# Side-chain swaps in a minibinder against a Bacteroidales SMI1/KNR4 family protein

The target is an SMI1/KNR4 family protein from Bacteroidales.

Target sequence: MEQSIPNLFEIVYSNVGGTKYNVEEQKYMDFIPGFLLIHIDEWISHYRKLAQITNNIYFPILCNYSSDYIAMNGLTGEICEIFHDEESIGVLFKDSNHFFKTLVANYKNNVYFLDDDGYLDYDEDKEYEVASQLNPDVAYWKI

Starting binder: RRRRLSSKELREEREGRRGEFDESSALAVALALAGPFGISDEELEELKELKEELREVVEEKGMEKYAQALIIAIEIIEEFFS

The predicted pose of the binder on its target:
Amino acid sequence: MEQSIPNLFEIVYSNVGGTKYNVEEQKYMDFIPGFLLIHIDEWISHYRKLAQITNNIYFPILCNYSSDYIAMNGLTGEICEIFHDEESIGVLFKDSNHFFKTLVANYKNNVYFLDDDGYLDYDEDKEYEVASQLNPDVAYWKI
Amino acid sequence: RRRRLSSKELREEREGRRGEFDESSALAVALALAGPFGISDEELEELKELKEELREVVEEKGMEKYAQALIIAIEIIEEFFS
């Protein structure tokens, strides 16, 4: 693990009250459909696992319960999709700003919606349309 | 192309798990997203605008509870980098 990351956590911890948000149900836990924020207590474990799987530096962001990841490439800053059972890595966004822009647009453009049971779900075709418009230089979103 | 599995499709694996996140969880992810490569003042202002836009949209659609983690992550980036 890089030396600077633990120091940043300590500094921010001293300035943040450590507030917990108890989510009423699992269906509200998604950061995006199917993926959850990685807890700080587990972050180093996921970081090491990604390094082992990819043989490269990735900063984990989101995971699911199947060991798939959304992670930042530590050398390029690109936001990537990493499936536990595939060798290829999908580059989704050029940087964090494009990541946030696209997520907000997905809410605006009904890419994200609630299914009959109240779980967050998404329309894959709409996701590709929205993401390709906001990320025209990213091959992942092109048909 | 591979479709990501939704929360509903992964429900069996999620049952019995605690429905909780905290500011520390969002902090770790926000620092990973913005810390290694930084964020410009222009990008930070854009994030502030996106956050308010998101709040408005999810309120109109009754989806406020689903956007909590995203909003908190942006707020932590604002706090740390402002």
């Amino acid at each position: 693990m890089e030396q600077s990351i633990p120091n940043l956590f300590e500094i921010v911890y001293s300035n943040v009250g450590g507030t917990k948000y108890n989510v009423e149900e699992q269906k509200y836990m998604d950061f995006i459909p199917g993926f959850l924020l990685i807890h700080i207590d587990e972050w180093i474990s996921h970081y090491r696992k990604l390094a082992q799987i990819t043989n490269n530096i990735y900063f984990p962001i989101l995971c699911n319960y199947s060991s798939d990841y959304i992670a930042m490439n530590g050398l390029t800053g690109e936001i990537c999709e990493i499936f536990h059972d595939e060798e290829s890595i999908g580059v989704l966004f050029k940087d964090s700003n494009h990541f946030f822009k696209t997520l907000v647009a997905n809410y605006k453009n009904n890419v994200y919606f609630l299914d009959d049971d109240g779980y967050l779900d998404y329309d894959e075709d709409k996701e590709y349309e929205v993401a390709s418009q906001l990320n025209p230089d990213v091959a992942y979103w092109k048909i | 192309r591979r479709r990501r599995l939704s929360s509903k499709e992964l429900r069996e694996e999620r049952e019995g798990r605690r429905g909780e996140f905290d500011e520390s969880s969002a902090l770790a992810v926000a620092l990973a997203l913005a810390g290694p490569f930084g964020i410009s003042d222009e990008e930070l202002e854009e994030l502030k605008e996106l956050k308010e836009e998101l709040r408005e949209v999810v309120e109109e659609k009754g989806m406020e509870k689903y956007a909590q983690a995203l909003i908190i992550a942006i707020e932590i980036i604002e706090e740390f980098f402002s």

Every structure and every effect on binding described here is computed, not measured.

## Trial 1: V29→A

V29, in the binder's second helix, rests against the target's L37 and I61. Going by the prediction, V29→A probably improves binding over the starting design. The alanine only grazes those residues, while binder D22 gains a hydrogen bond to target H39 and binder R14 loses its hydrogen bonding to target Q26. A smaller side chain may let the helix settle more comfortably. This variant becomes the current lead.

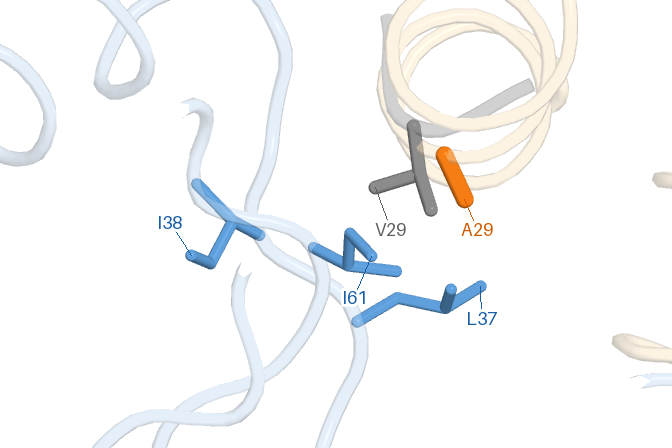
V29→A beside target L37, I38 and I61, with the old side chain gray, the new one orange and target residues blue. The close-ups each come from a single predicted structure, whose polar contacts are dashed; a bond that most other predictions lack is treated as absent in the text.

## Trial 2: S7→Y/L47→H/L54→V/Y66→W

S7 in helix 1 hydrogen-bonds to target D30 and L120. In helix 3, L47 touches target F100, and L54 target V104 and Y107. Y66 in helix 4 lies among target Y28, L114 and L120 and bonds to the G118 backbone.

One would expect this variant to bind far more weakly than the current lead, which stays. The binder can no longer be placed reliably. Disturbing several hydrophobic contacts at once is a plausible cause, though no single swap can be blamed.

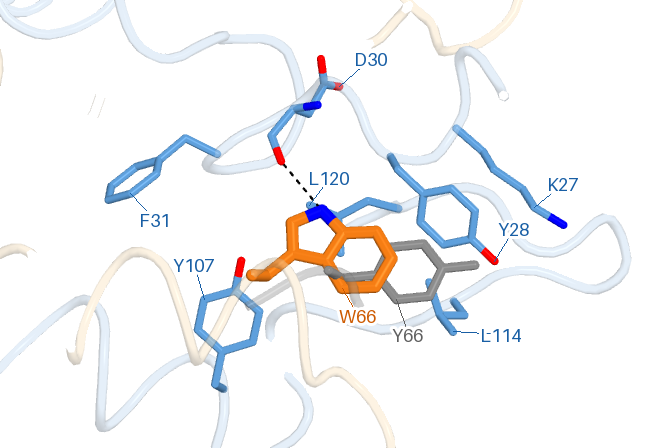
Y66→W among target residues including Y28, L114 and L120.

## Trial 3: S7→E/K8→R/Q68→R/L70→V

S7 bonds to target D30 and L120, while K8 brushes target D115, D117 and Y119. In helix 4, Q68 skims target Y21, and L70 sits against target F31, F100 and L103.

As modelled, these swaps likely make a tighter binder, and all are carried forward. E7 hydrogen-bonds to target N64, albeit near the acidic D68. R8 forms a salt bridge with target D115, R68 lies on target Y21, and V70 keeps the leucine's partners. The long arginines may reach the surface better, or the valine may let helix 4 sit closer, but the credit cannot be divided.

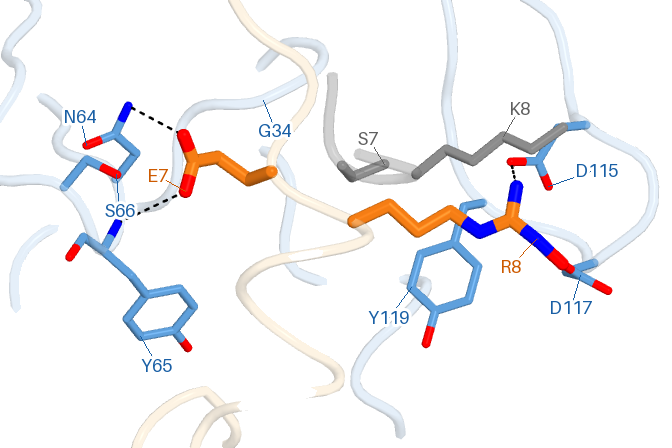
S7→E/K8→R near target N64, D115 and Y119, with the old binder laid onto the new pose.

## Trial 4: A32→I/V70→P

A32 in helix 2 lightly contacts target F59, P60, I61 and M72, and V70 meets target F31, F100 and L103. The pair probably makes no difference to predicted binding, and is not kept. I32 fits against target W43, F59, I61 and M72, but P70 loses target F100, and the binder shifts, giving up contact with target F9. Better filling at one site may be offset by proline's poor fit in a helix.

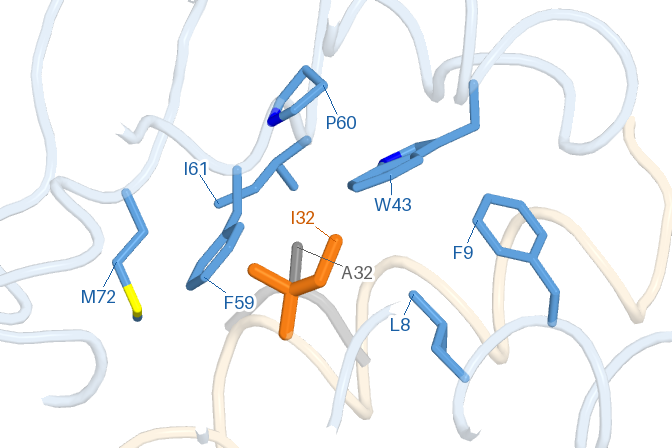
A32→I with target W43, F59, I61 and M72.

## Trial 5: R2→H/R14→N

R2, in the binder's N-terminal loop, touches target F83 and bonds to E86 and S88. R14 in helix 1 lies on target Y65 and bonds to its backbone. One would expect this variant to bind just as tightly as the current lead, which stands. H2 still touches target F83 and E86, and N14 target Y65, but the polar bonds are gone. They may be worth little in competition with water.

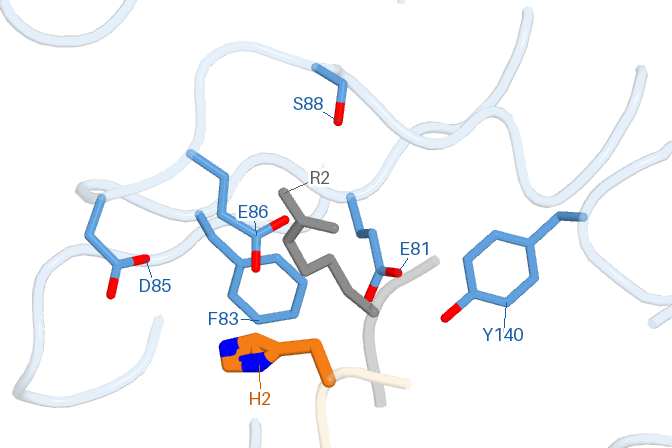
R2→H near target F83, E86 and S88.

## Trial 6: R4→K/A26→V/L31→F/A73→G

Loop residue R4 contacts target F35 and Y122 and pairs with E127. In helix 2, A26 grazes target L37, and L31 meets target L8, F9 and V12. A73 in helix 4 touches target F31.

The modelled binder is likely neither tighter nor looser, so nothing is kept. K4 pairs with target D121 instead, V26 stays marginal, the new phenylalanine meets target L8, I11 and V12, and G73 loses contact. Exchanging similar interactions may explain the tie.

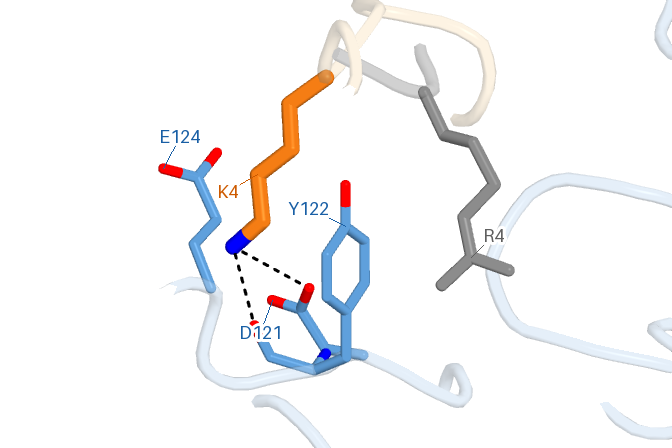
R4→K near target D121, Y122 and E124, with the old binder laid onto the new pose.

## Trial 7: R8→L/E23→D

R8 pairs with target D115 and touches Y119, while E23, at the start of helix 2, bonds backbone to backbone with target Y21. These swaps probably leave predicted binding unchanged, and are set aside. L8 has no lasting contact, and D23 only skims target T19, K20 and Y21. The salt bridge from binder position 8 therefore looks dispensable.

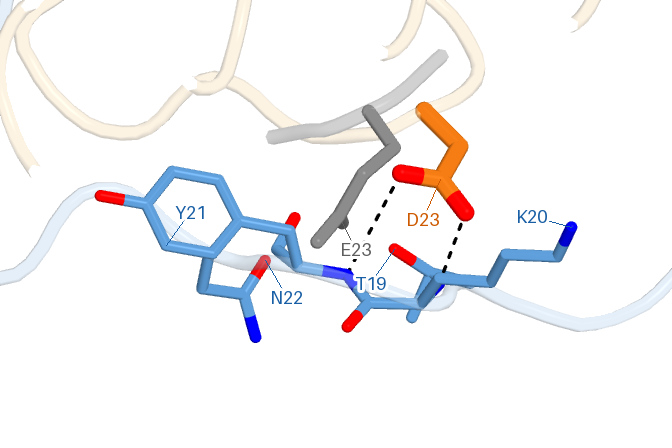
E23→D beside target T19, K20 and Y21.

## Trial 8: R14→H/R17→N/E23→A/A73→S

R14 contacts target Y65, loop residue R17 brushes target Q26, E23 bonds to target Y21, and A73 touches target F31. One would expect binding as tight as that of the current lead, which is retained. H14 and S73 keep those aromatic neighbours, N17 makes no stable contact, and A23 rests on target T19 and Y21. None of the replaced charges seems essential.

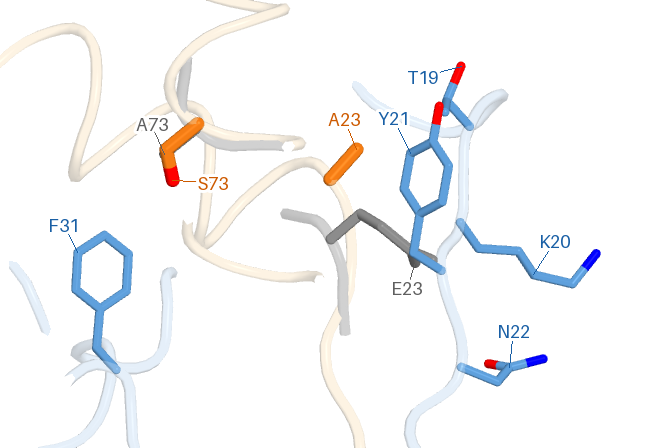
E23→A/A73→S with target T19, Y21 and F31.

## Trial 9: R14→F

R14, which lies on target Y65 and bonds to its backbone, now changes alone. The swap likely leaves the modelled binder neither tighter nor looser, and is not adopted. F14 stays on the tyrosine without the hydrogen bond. As with asparagine and histidine, simple contact appears to suffice.

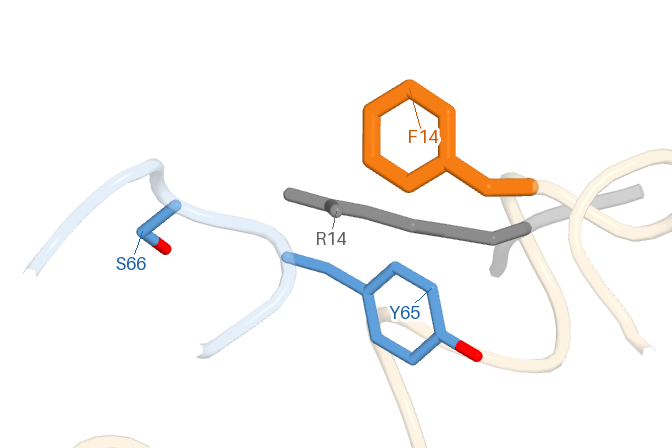
R14→F beside target Y65 and S66.

## Trial 10: E7→Y/S24→N

E7 bonds to target N64, and S24 in helix 2 touches target Y13. The pair probably has no effect on computed binding, so the current lead stays. Y7 lies against target D30, Y119 and L120, and N24 against target I40. Since tyrosine is tolerated at binder position 7 here, the collapse in trial 2 more plausibly comes from the other swaps.

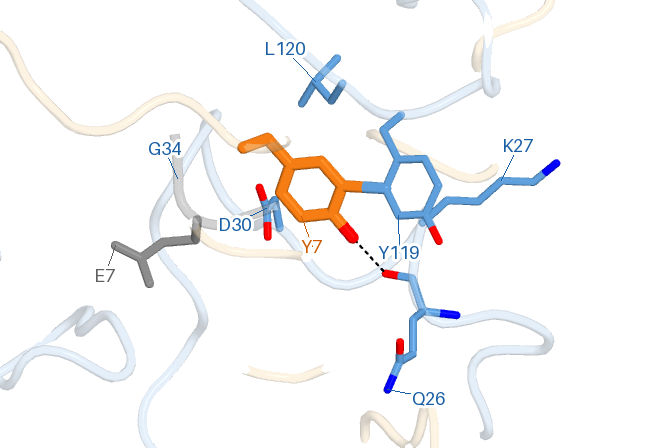
E7→Y near target D30, Y119 and L120, with the old binder laid onto the new pose.

## Trial 11: R4→I/A28→L/K65→Q/A73→S

R4 engages target F35, Y122 and E127, and A28 in helix 2 touches target F9 and I40. In helix 4, K65 and A73 meet target Y28 and F31 respectively.

This variant would be expected to bind just as tightly, and is not kept. I4 lets go of the target, L28 reaches target V12, I40 and W43, and Q65 and S73 keep their neighbours. Either the loop contacts matter little or gains elsewhere compensate.

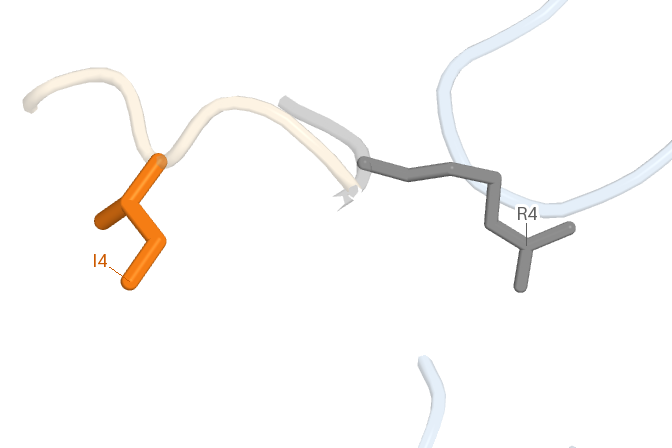
R4→I, with the old binder laid onto the new pose and no target residue close enough to draw.

## Trial 12: L10→Q/A73→V

L10 in helix 1 just reaches target S66, and A73 sits on target F31. By prediction, these swaps likely give a tighter binder, which becomes the current lead.

Q10 brushes target G34, N64 and Y65, and V73 stays on target F31. The backbones of binder R18 and G19 gain hydrogen bonds to target Q26 and V23. Valine may cover the aromatic ring better than alanine, glycine or serine, but the new backbone bonds could matter as much, and neither swap is tested alone.

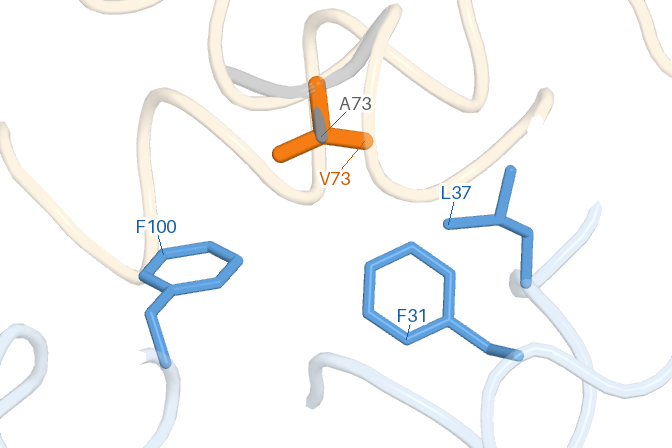
A73→V with target F31, L37 and F100.

## Trial 13: R1→G/E23→R/L33→F/E46→Q

The terminal R1 touches target Y128 and Y140, and E23 bonds to target T19. L33 in helix 2 nestles among target I61, S96, F99 and F100, and E46 in helix 3 bonds to target N97.

The set probably makes no difference to predicted binding, and is dropped. G1 bonds to target E124, while R23 keeps the backbone bond and Q46 its hydrogen bond. F33 adds target F31 and I79, suggesting that the pocket has room for a ring but is adequately filled by leucine.

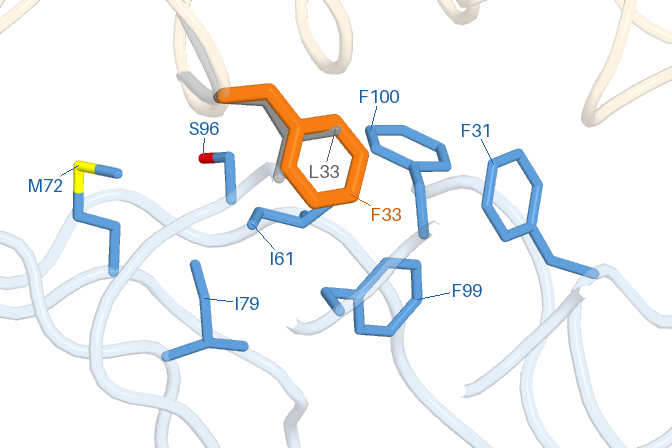
L33→F among target F31, I61, I79, F99 and F100.

## Trial 14: L31→A

Binder L31 leans on target F9 and V12. One would expect the alanine variant to bind as tightly as the current lead, which stays. A31 only grazes target L8 and V12. With phenylalanine also tolerated in trial 6, this hydrophobic contact appears to contribute little.

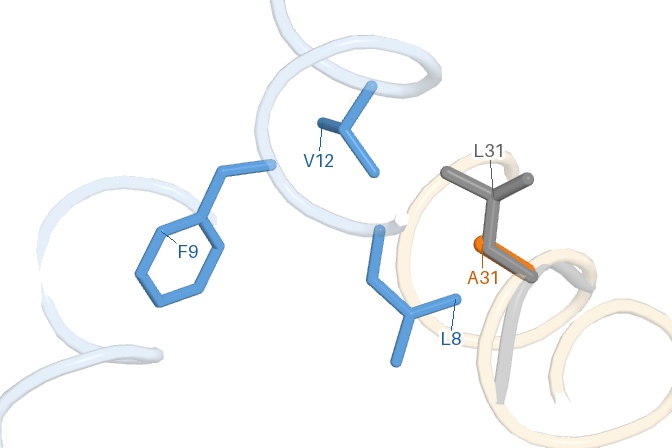
L31→A beside target L8, F9 and V12.

## Trial 15: Q10→N/L54→F

Q10 skims target G34, N64 and Y65, and L54 lies against target L103, V104 and Y107. The predicted binder is likely neither tighter nor looser, and neither swap is kept. N10 touches target Y65, and F54 retains the leucine's partners. Either large nonpolar side chain seems able to cover this face of the target helix.

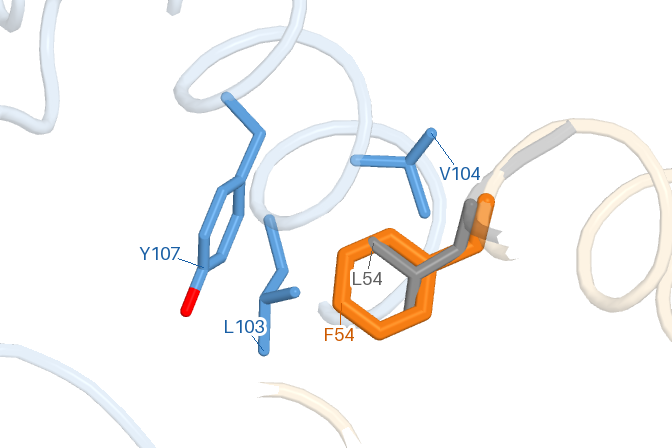
L54→F against target L103, V104 and Y107.

## Trial 16: R11→Y/S25→Q

R11 in helix 1 pairs with target D115 and D117, and S25 in helix 2 bonds to the backbone of target I38 and I40. These swaps probably leave modelled binding as it is, and the current lead holds. Y11 moves to target Q26, and Q25 rests on target L37 and H39. The new packing may make up for the lost polar bonds.

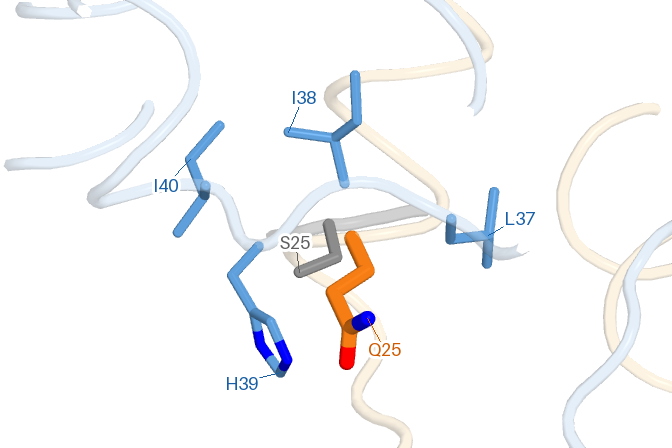
S25→Q beside target L37, I38, H39 and I40.

## Trial 17: A29→G/E43→D/E53→L/L54→E

A29 grazes target L37 and I61. Along helix 3, E43 contacts target N97, E53 pairs with target K108, and L54 covers target L103, V104 and Y107.

One would expect far weaker binding, and the variant is discarded. The binder shifts, and none of the new residues holds a stable contact. Placing a charge against a hydrophobic patch makes L54→E the chief suspect, although glycine could also destabilize helix 2, and the effects are not separated.

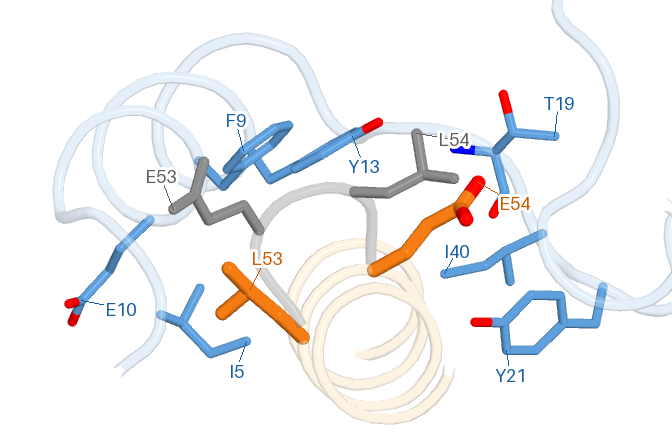
E53→L/L54→E with target F9, Y13, Y21 and I40, the old binder laid onto the new pose.

## Trial 18: E20→K/D22→E/E23→R/I74→K

In the binder's strand, E20 skims the target strand around Y21, and D22 touches target K20. E23 bonds to target T19, and I74 in helix 4 rests on target F100.

As computed, these swaps likely make a much looser binder, so the current lead stands. No dependable placement emerges. E23→R is tolerated in trial 13, so suspicion falls on burying a lysine against target F100, or on accumulating positive charge near target K20.

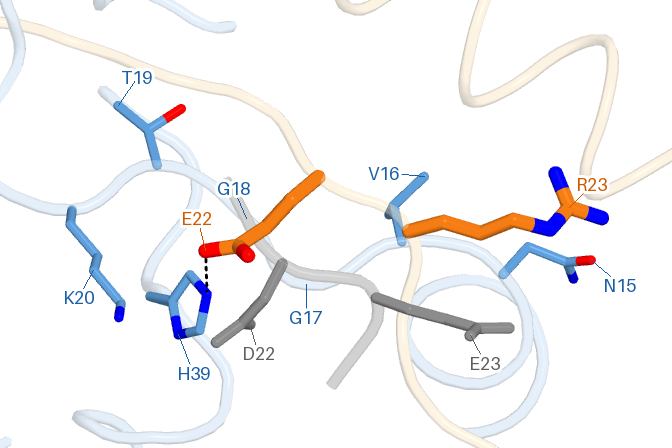
D22→E/E23→R near target T19, K20 and H39.

## The final design and what the target wants

The best design comes from trial 12 and carries S7→E/K8→R/L10→Q/V29→A/Q68→R/L70→V/A73→V. It is predicted to bind far better than the start, with a confidently modelled interface.

Final binder: RRRRLSEREQREEREGRRGEFDESSALAAALALAGPFGISDEELEELKELKEELREVVEEKGMEKYARAVIIVIEIIEEFFS

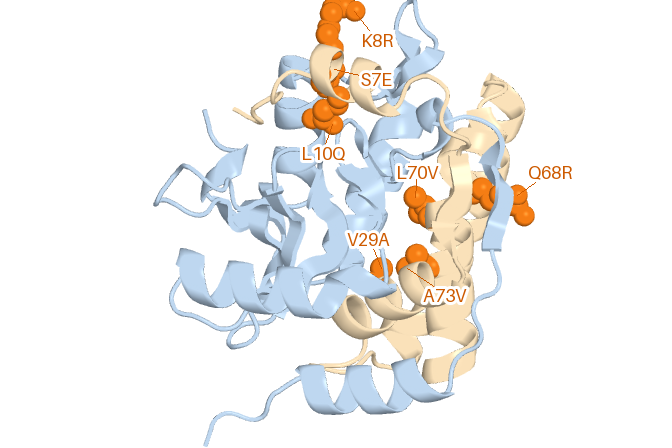
The final complex, with the target pale blue, the binder pale orange and side chains that differ from the start as orange spheres.

The predictions favor a nonpolar binder face over the target's F31, I61, F100, L103, V104 and Y107. Binder L33, L47, L50, L54, V70, V73 and I74 supply much of it, flanked by Y66 on target Y28 and L114. Backbone bonds from binder G19, F21 and E23 hold the edge of the target's strand.

Size preferences along the binder are local. Alanine is favored over valine at 29, the only gain traced to a single swap. Valines at 70 and 73 belong to favorable combinations, as do E7, R8, Q10 and R68, while 33 and 54 accept leucine or phenylalanine. The N-terminal loop, much of helix 1, and positions 23 and 31 tolerate varied side chains, and individual salt bridges there seem to count for little.

The predictions argue against charged, polar or smaller replacements at binder positions 47, 54 and 74. Every large predicted loss includes such a swap, though always with others, so Y66→W, A29→G and extra positive charge on the binder's strand also deserve caution.